User: The target is a bacterial DUF4258 domain-containing protein, or possibly one domain of it. Its sequence is: MRTEERGPIREEEVFEAIQVGEVIESYEDDKPYPSILVYGRTAQGRPLHLVCAYAEEEDLAIVITAYEPDPLRWIGYRERR

The starting antibody Fv, with its heavy and light chains, is: VH: QVQLQHSGGGLEQPGGSLRISCAASGFTFNNLITSWVRQAPGKGLQWVSTIIILLPFIHYADSVRGRFTVSRDTSKNMVYLQMNSLRVEDTALYYCVKAQQGKGFWGQGTLVTVSS VL: DIQMTQSPATLSVSPGETVTLSCRASQSVYGYYAWYRHKAGQAPMILVSGAPPGVSGAPARFSGSGYGTEFTLTITSLQSEDFAVYYCLQFRSPRRTFGQGTKVEVK

The predicted pose of the binder on its target:
Amino acid sequence: MRTEERGPIREEEVFEAIQVGEVIESYEDDKPYPSILVYGRTAQGRPLHLVCAYAEEEDLAIVITAYEPDPLRWIGYRERR
Amino acid sequence: QVQLQHSGGGLEQPGGSLRISCAASGFTFNNLITSWVRQAPGKGLQWVSTIIILLPFIHYADSVRGRFTVSRDTSKNMVYLQMNSLRVEDTALYYCVKAQQGKGFWGQGTLVTVSS
Amino acid sequence: DIQMTQSPATLSVSPGETVTLSCRASQSVYGYYAWYRHKAGQAPMILVSGAPPGVSGAPARFSGSGYGTEFTLTITSLQSEDFAVYYCLQFRSPRRTFGQGTKVEVK
């Protein structure tokens, strides 16, 4: 997704972060589907945020965006400053 | 907090079918990763299947692939295990397990018995 | 599938002893492993996770070590509730696999 601004986040990193993923915010009013913010770390320790929606009728998750959380905006990668 | 409530289970004949379920409460989308794990009498823990909401695939142990199907109802925070073509060796206590931050949350389990 | 092999299969020890259980993965799981204690009639209890390290609320007498393919669980000063079966688990793969278990029993 981004390096400091634009670094590539690899597909396997997304999977790794999901395995240990923690839902830290929920956006139940999002359209066309509700979405969630997931925090997880990759195998090599890279912290990721994943914004995800679930399309129930298709039984598929959609990763809308992935990024490394900015520590100036997030306390412990979980709480907004 | 997160709570996992099992339902279903019971006695069935070989070749029969049974559906068990797991209800989660406490969080929307708290079933990002759900696994079914079983323990047959006198045996260890055996992984059965995993569903990851953020990937398009469901994974099954070889011993159940083609016979068991995992499904979900997101509006009810439910995960289901449909067990078809049951065999005596499917007799076990079945747990649903949800993972968060490497910490597993386990339900109380539901017993499935397959015998003539 | 990633095989998890535990040793020993059975360990006979006295209360108060310190023991070490071992688990080997057939390929690297990095830190994506966990140790569970399982007493009959109860759901398994997580004791150790490698990702993230540590488990909030687990008794301090349990400690884990390892990364990649070799993992240990150390139990200091065994208590009566620690006579149980212990499982290692890898969760690097969605096809999660348990070790075959180590039974810790009173001598």

What does the site look like?

Model: It spans a helix carrying F15, E16, I18, Q19 and V20, strand residues including E22, V23, T42, Y54, D59, A61 and I62, and loop residues such as G21, A43 and Q44. Antibody residues are marked heavy or light, unmarked ones belong to the target, and numbering is sequential along each chain. All structures and binding effects here are computed predictions, not measurements.

User: The starting design is the first reference. How does heavy N30P + light R92I + light P94R compare?

Model: The modelled interface improves, and this candidate becomes the reference. The start has no reliable binding pose. Now heavy P30, in CDR-H1, rests against Y54, while in CDR-L3 light I92 grazes Q19 and A43, and light R94 grazes Q19. The changes arrive together, so this comparison credits none individually.

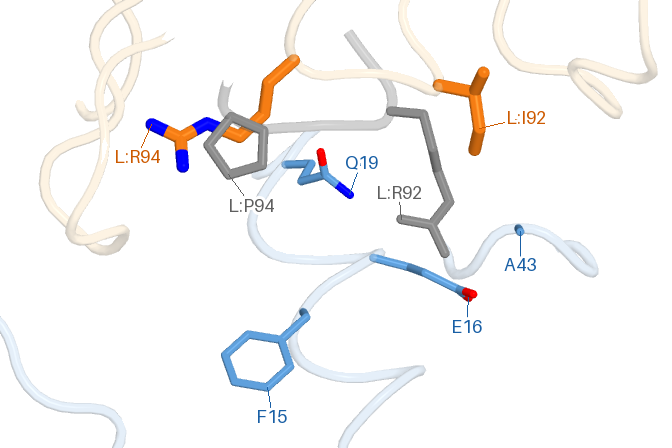
Light R92I + light P94R are shown with target F15, E16, Q19 and A43, with old side chains gray, new ones orange and target residues blue. Each close-up shows one of several predicted models, with close polar atoms joined by dashes; the text counts only contacts that most of the models share.

User: What about heavy Q101L + heavy G102H + light I92N?

Model: The modelled interface deteriorates sharply, so the reference stays. Heavy Q101 and heavy G102, in CDR-H3, lie lightly against E22 in the reference, but the candidate has no dependable pose. Replacing glycine with histidine may crowd the loop, though any of the changes could be responsible.

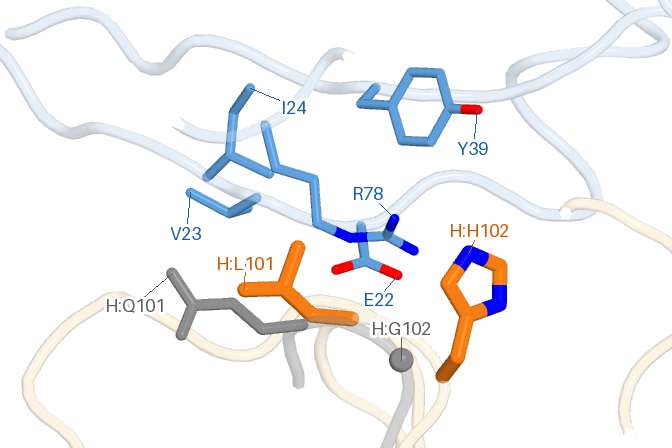
Heavy G102H + heavy Q101L, laid onto the earlier pose, are shown with target E22, V23 and I24.

User: And heavy P30M + heavy L32P + heavy Q101G?

Model: This combination makes the modelled interface deteriorate and is dropped. Heavy M30 reaches I36 as well as Y54, but heavy P32 gives up the leucine's packing against E22, V23 and V38, and heavy G101 only skims G21. Heavy L55 also leaves I18. The lost hydrophobic contact plausibly outweighs the gains.

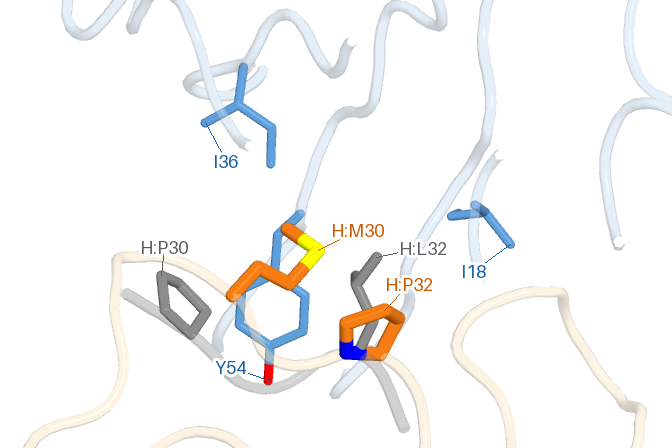
Heavy P30M + heavy L32P are shown with target I18, I36 and Y54.

User: What does light R94H do alone?

Model: The modelled interface deteriorates, and arginine stays. Histidine lies against F15, where arginine merely brushes Q19, and light Y32 gains contact with Q19. However, heavy P30 leaves Y54 and heavy T74 loses its hydrogen bond to D59. A local gain seems to be paid for across the interface.

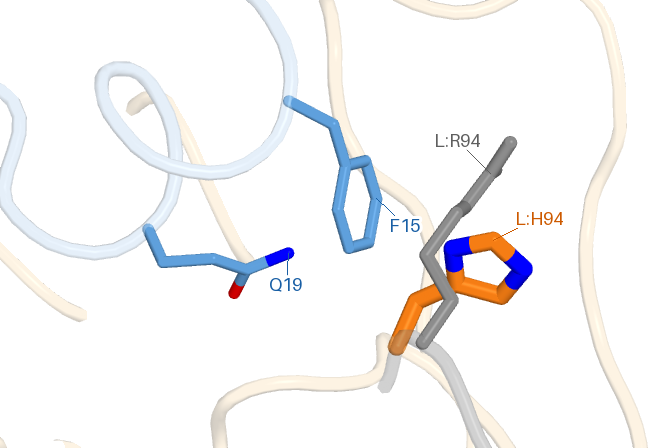
Light R94H is shown with target F15 and Q19.

User: How does heavy I33V + heavy I52F + light R96N fare?

Model: Here the modelled interface deteriorates, leaving the reference in place. Heavy F52, in CDR-H2, covers F15, I18 and Q19, more than isoleucine manages. But heavy V33 has only a weak touch where isoleucine packs against Q19, and light N96, like arginine, just grazes Q19. Heavy P30 and heavy I53 both leave Y54, although heavy T74 gains a hydrogen bond to it. No single change can be blamed.

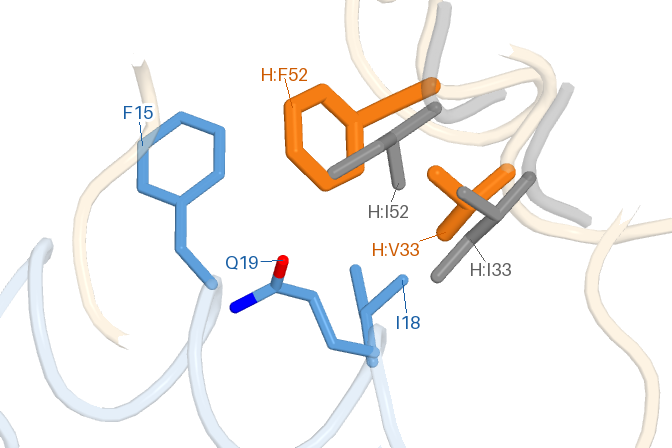
Heavy I52F + heavy I33V are shown with target F15, I18 and Q19.

User: What happens with heavy I52T + heavy L55Q + light Y30L?

Model: The modelled interface holds about level, and the reference is kept. The pose, however, is different. Heavy T52 brushes E56 instead of I18 and Q19, and heavy Q55 trades leucine's packing against F15 and I18 for a backbone hydrogen bond with E28. Light L30 has no lasting contact. The tie therefore says little about these residues in the reference pose.

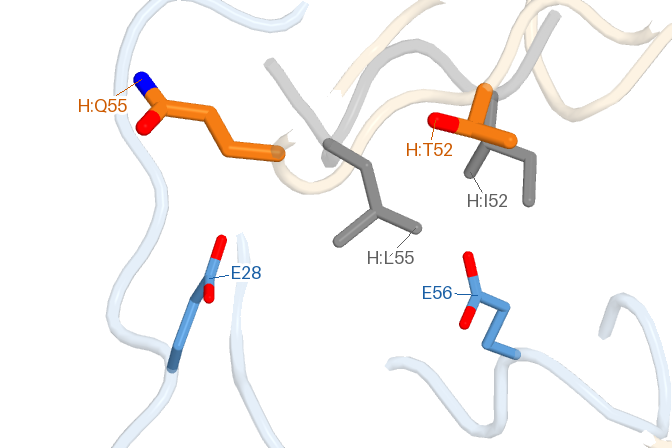
Heavy L55Q + heavy I52T are shown with target E28 and E56.

User: And light Y30L by itself?

Model: The modelled interface deteriorates severely, so tyrosine remains. Light Y30, in CDR-L1, lies against A43 and Q44 and hydrogen-bonds to Q44; with leucine, no reliable pose emerges. This pose appears to need the ring, its hydroxyl or both. The previous candidate may tolerate leucine because it sits differently.

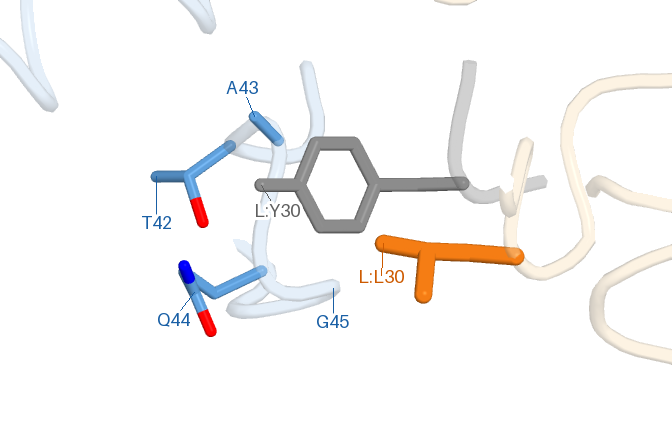
Light Y30L is shown with target T42, A43, Q44 and G45.

User: What about light Y32F?

Model: With this change the modelled interface improves, giving a new reference. Tyrosine at this CDR-L1 position packs against V20, T42 and A43 and hydrogen-bonds to the backbone of R41 and T42. Phenylalanine gives up those bonds, keeps the packing and adds E16, while light R94 gains a salt bridge with E11. Removing the hydroxyl may let the ring settle better, suggesting that fit matters more here than those hydrogen bonds.

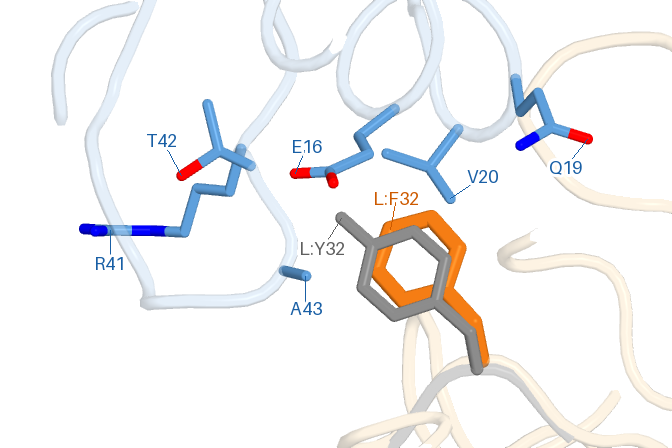
Light Y32F is shown with target E16, Q19, V20, R41, T42 and A43.

User: How does light F91Y compare?

Model: The modelled interface deteriorates, and phenylalanine is retained. Light F91, in CDR-L3, makes a backbone hydrogen bond with Q19. Tyrosine instead leans on V20, and heavy Q101 loses its packing against E22. The added hydroxyl may nudge the loop out of bonding position.

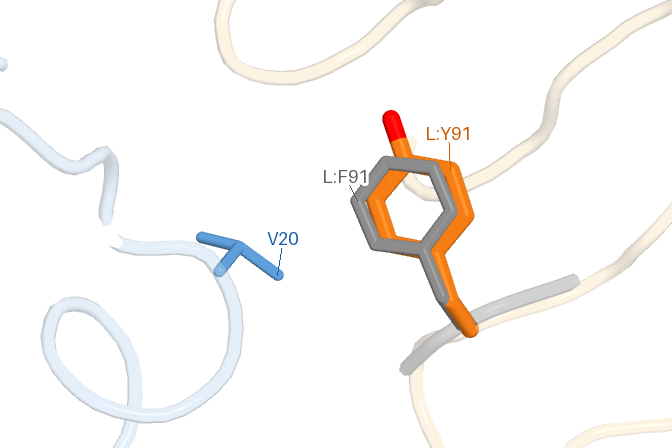
Light F91Y is shown with target V20.

User: And heavy I53N?

Model: A large deterioration of the modelled interface rules it out. Heavy I53, in CDR-H2, sits against A61. Asparagine instead hydrogen-bonds to the D59 backbone and touches L60, while heavy L55 leaves F15 and I18 and heavy T74 loses its bond to D59. A polar side chain seems to pull this loop off its hydrophobic patch.

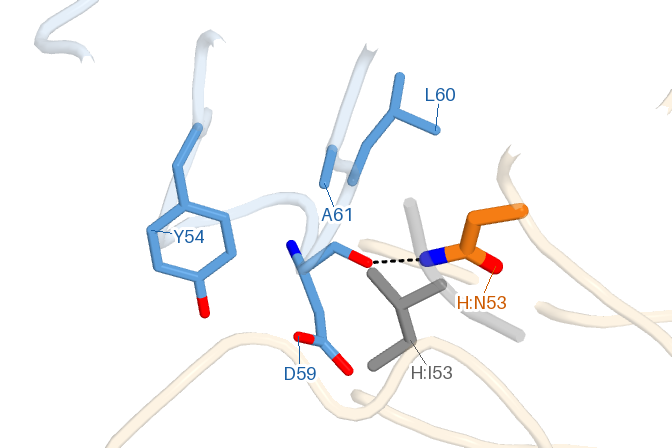
Heavy I53N is shown with target Y54, D59, L60 and A61.

User: What does light G54R do?

Model: The modelled interface improves, and this candidate takes over as the reference. Neither residue at this CDR-L2 position holds a contact with the target, so the effect looks indirect. Heavy Q101 gains a backbone-to-backbone hydrogen bond with G21, light F32 reaches Q19, and light A51 replaces light P52 against V20. The light R94 salt bridge with E11 and the packing of light Y30 against Q44 disappear. Replacing flexible glycine may reshape the loop, but the contacts do not establish the cause.

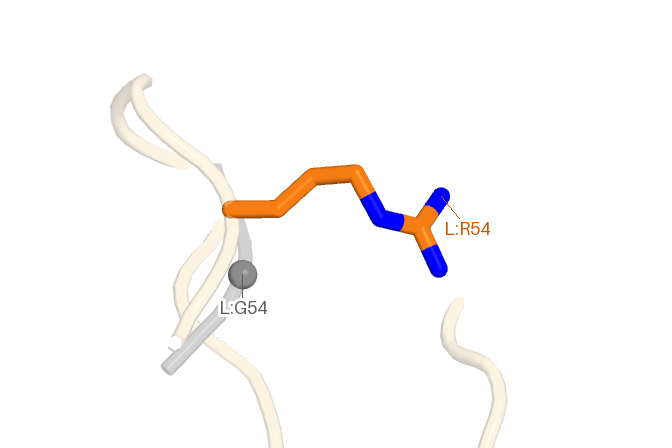
Light G54R is shown, with no target residue close enough to be drawn.

User: What about light S93V?

Model: The modelled interface deteriorates markedly, so serine stays. This CDR-L3 serine only skims F15 and Q19, and valine skims just F15. Yet the heavy Q101 bond with G21 is lost, as are light F32 against Q19 and light A51 against V20. A branched side chain may disturb the loop; its own contacts hardly explain so large an effect.

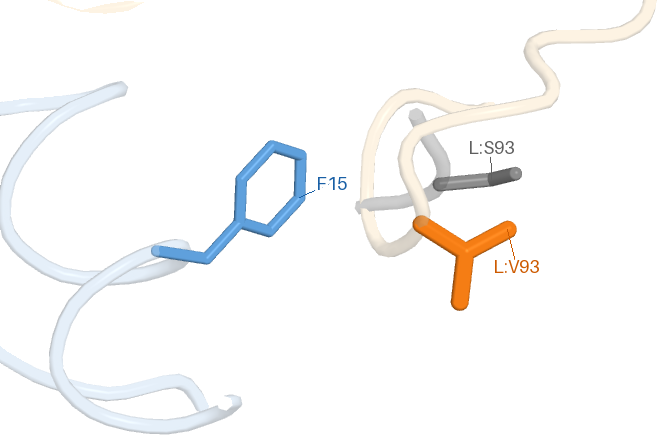
Light S93V is shown with target F15.

User: How does light F32W fare?

Model: Tryptophan makes the modelled interface deteriorate steeply and is not kept. It retains V20, T42 and A43, adds R41 and hydrogen-bonds to the E16 backbone, but no longer packs against Q19. Heavy L55 leaves I18 and heavy Q101 loses its bond with G21, although the light R94 salt bridge with E11 returns. The larger ring probably shifts the antibody's seating.

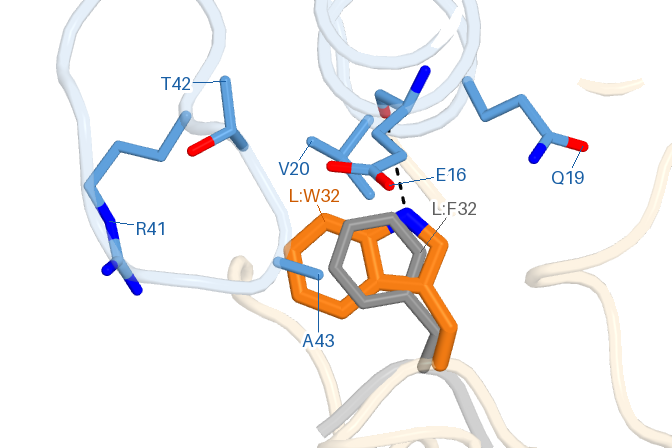
Light F32W is shown with target E16, Q19, V20, R41, T42 and A43.

User: And heavy P30R?

Model: The modelled interface deteriorates greatly, and proline stays. Proline rests on Y54, whereas arginine only brushes V23. Heavy F29 also leaves V23, heavy L54 leaves I62 and heavy T74 leaves E56. A compact, rigid residue seems to suit the aromatic face of Y54 better than a long, charged one.

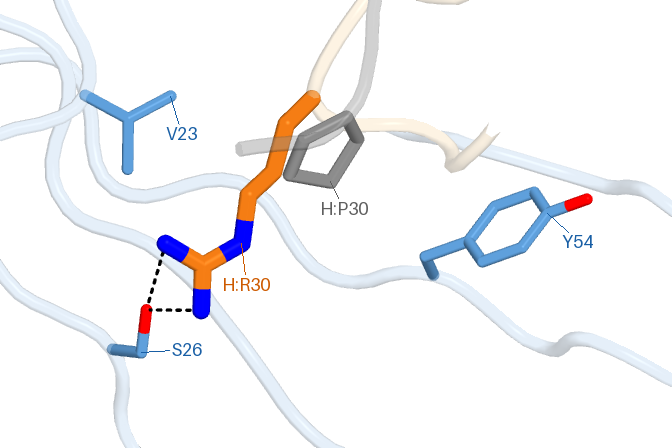
Heavy P30R is shown with target V23, S26 and Y54.

User: What happens with light R94P?

Model: Restoring the starting proline causes a large deterioration of the modelled interface, so the reference stands. Arginine now lies against F15, while proline contacts Q19 instead. Heavy I33 leaves I18, heavy I52 leaves F15 and heavy I53 leaves A61, as CDR-H1 picks up G21, I24 and E25. This isolates a benefit of arginine in the current reference, perhaps from its reach and flexibility, since histidine also does worse.

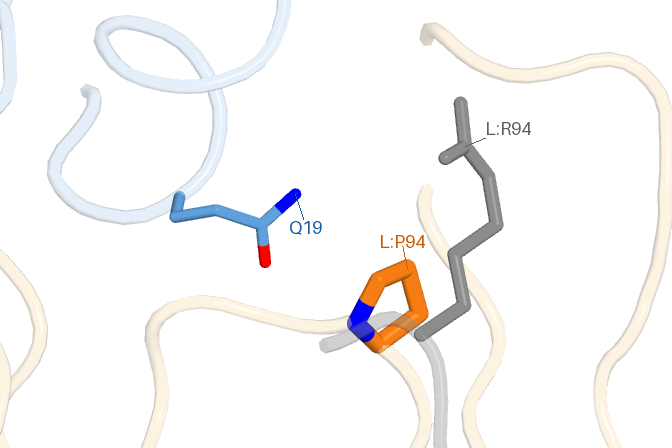
Light R94P is shown with target Q19.

User: What about light F91V?

Model: The modelled interface deteriorates badly, and the change is discarded. Like tyrosine, valine contacts V20 and loses the backbone hydrogen bond with Q19. The pose also shifts, taking heavy I33 off I18, heavy I52 off F15 and heavy T74 off Y54. With both a larger and a smaller residue doing worse, phenylalanine's shape appears to position this backbone.

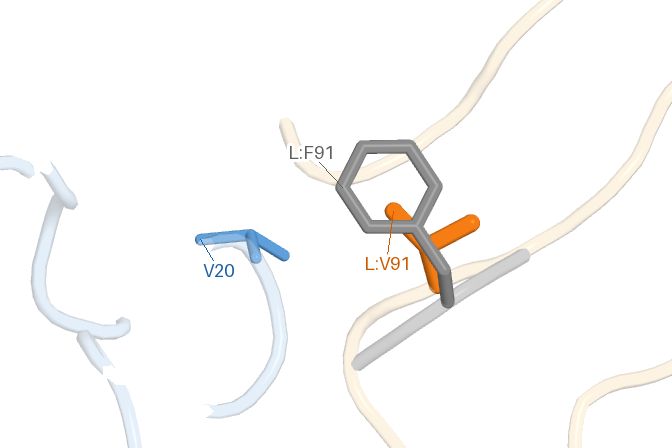
Light F91V is shown with target V20.

User: How does light F32S compare?

Model: With serine, the modelled interface deteriorates drastically, and phenylalanine remains. The ring spans E16, Q19, V20, T42 and A43, and without it there is no dependable pose. Serine is presumably too small and polar to fill the space between helix and loop.

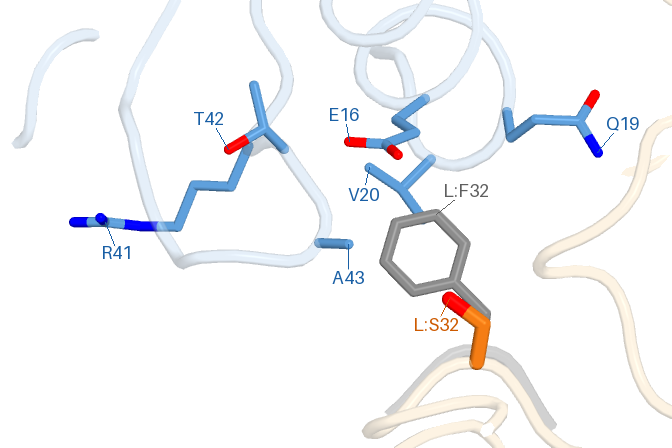
Light F32S, laid onto the earlier pose, is shown with target E16, Q19, V20, R41, T42 and A43.

User: And light R96S?

Model: The modelled interface deteriorates substantially, so the reference is unchanged. Light R96, in CDR-L3, now hydrogen-bonds to Q19, while serine makes no lasting contact. Heavy Q101 also loses its bonds with G21 and E22, and light F32 leaves Q19. Arginine's long polar side chain probably helps hold this network together.

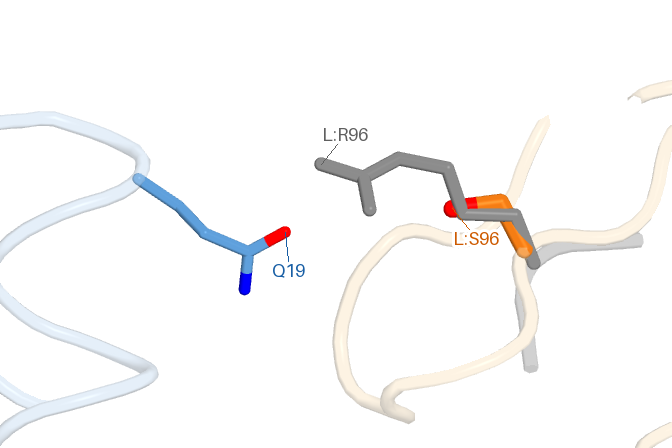
Light R96S is shown with target Q19.

User: Which design is best overall?

Model: It is the reference carrying heavy N30P + light Y32F + light G54R + light R92I + light P94R. Its modelled interface is confidently predicted and greatly improved over the start. Its sequence is: VH: QVQLQHSGGGLEQPGGSLRISCAASGFTFPNLITSWVRQAPGKGLQWVSTIIILLPFIHYADSVRGRFTVSRDTSKNMVYLQMNSLRVEDTALYYCVKAQQGKGFWGQGTLVTVSS VL: DIQMTQSPATLSVSPGETVTLSCRASQSVYGFYAWYRHKAGQAPMILVSGAPPRVSGAPARFSGSGYGTEFTLTITSLQSEDFAVYYCLQFISRRRTFGQGTKVEVK

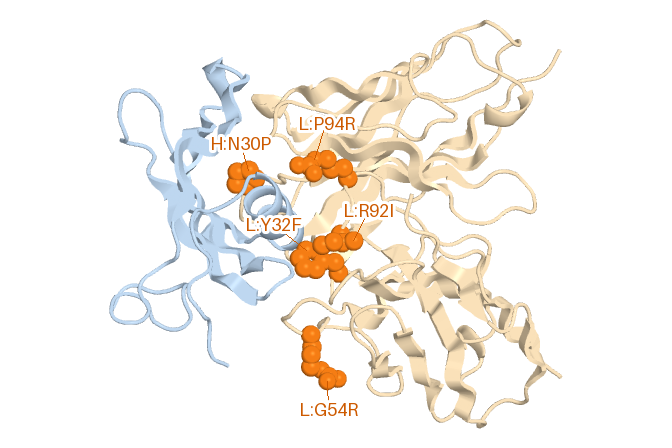
The whole final complex is shown with the target pale blue, the binder pale orange and side chains that differ from the start as orange spheres.

User: What does this target want from a binder?

Model: The predictions favor hydrophobic cover of the helix and neighboring strands. Heavy I33, heavy I52, heavy L54 and heavy L55 together cover F15 and I18, while heavy P30 and heavy I53 meet Y54, and heavy I53 and heavy L54 meet A61. Between helix and loop, they favor phenylalanine at light 32 over tyrosine, tryptophan or serine, with tyrosine at light 30 against A43.

Polar contacts center on Q19, which hydrogen-bonds with light R96, and through backbone bonds with light F91 and heavy G102. Heavy Q101 bonds with G21 and E22, and framework residues heavy R72 and heavy T74 engage D59, though neither framework position is varied. The predictions also favor serine at light 93, arginine at light 94 against F15, and arginine at light 54, apparently indirectly.

They argue against putting asparagine at heavy 53 or arginine at heavy 30, resizing the rings at light 32 and light 91, and shortening light R96. A new local hydrogen bond is a poor trade when it comes with lost packing elsewhere.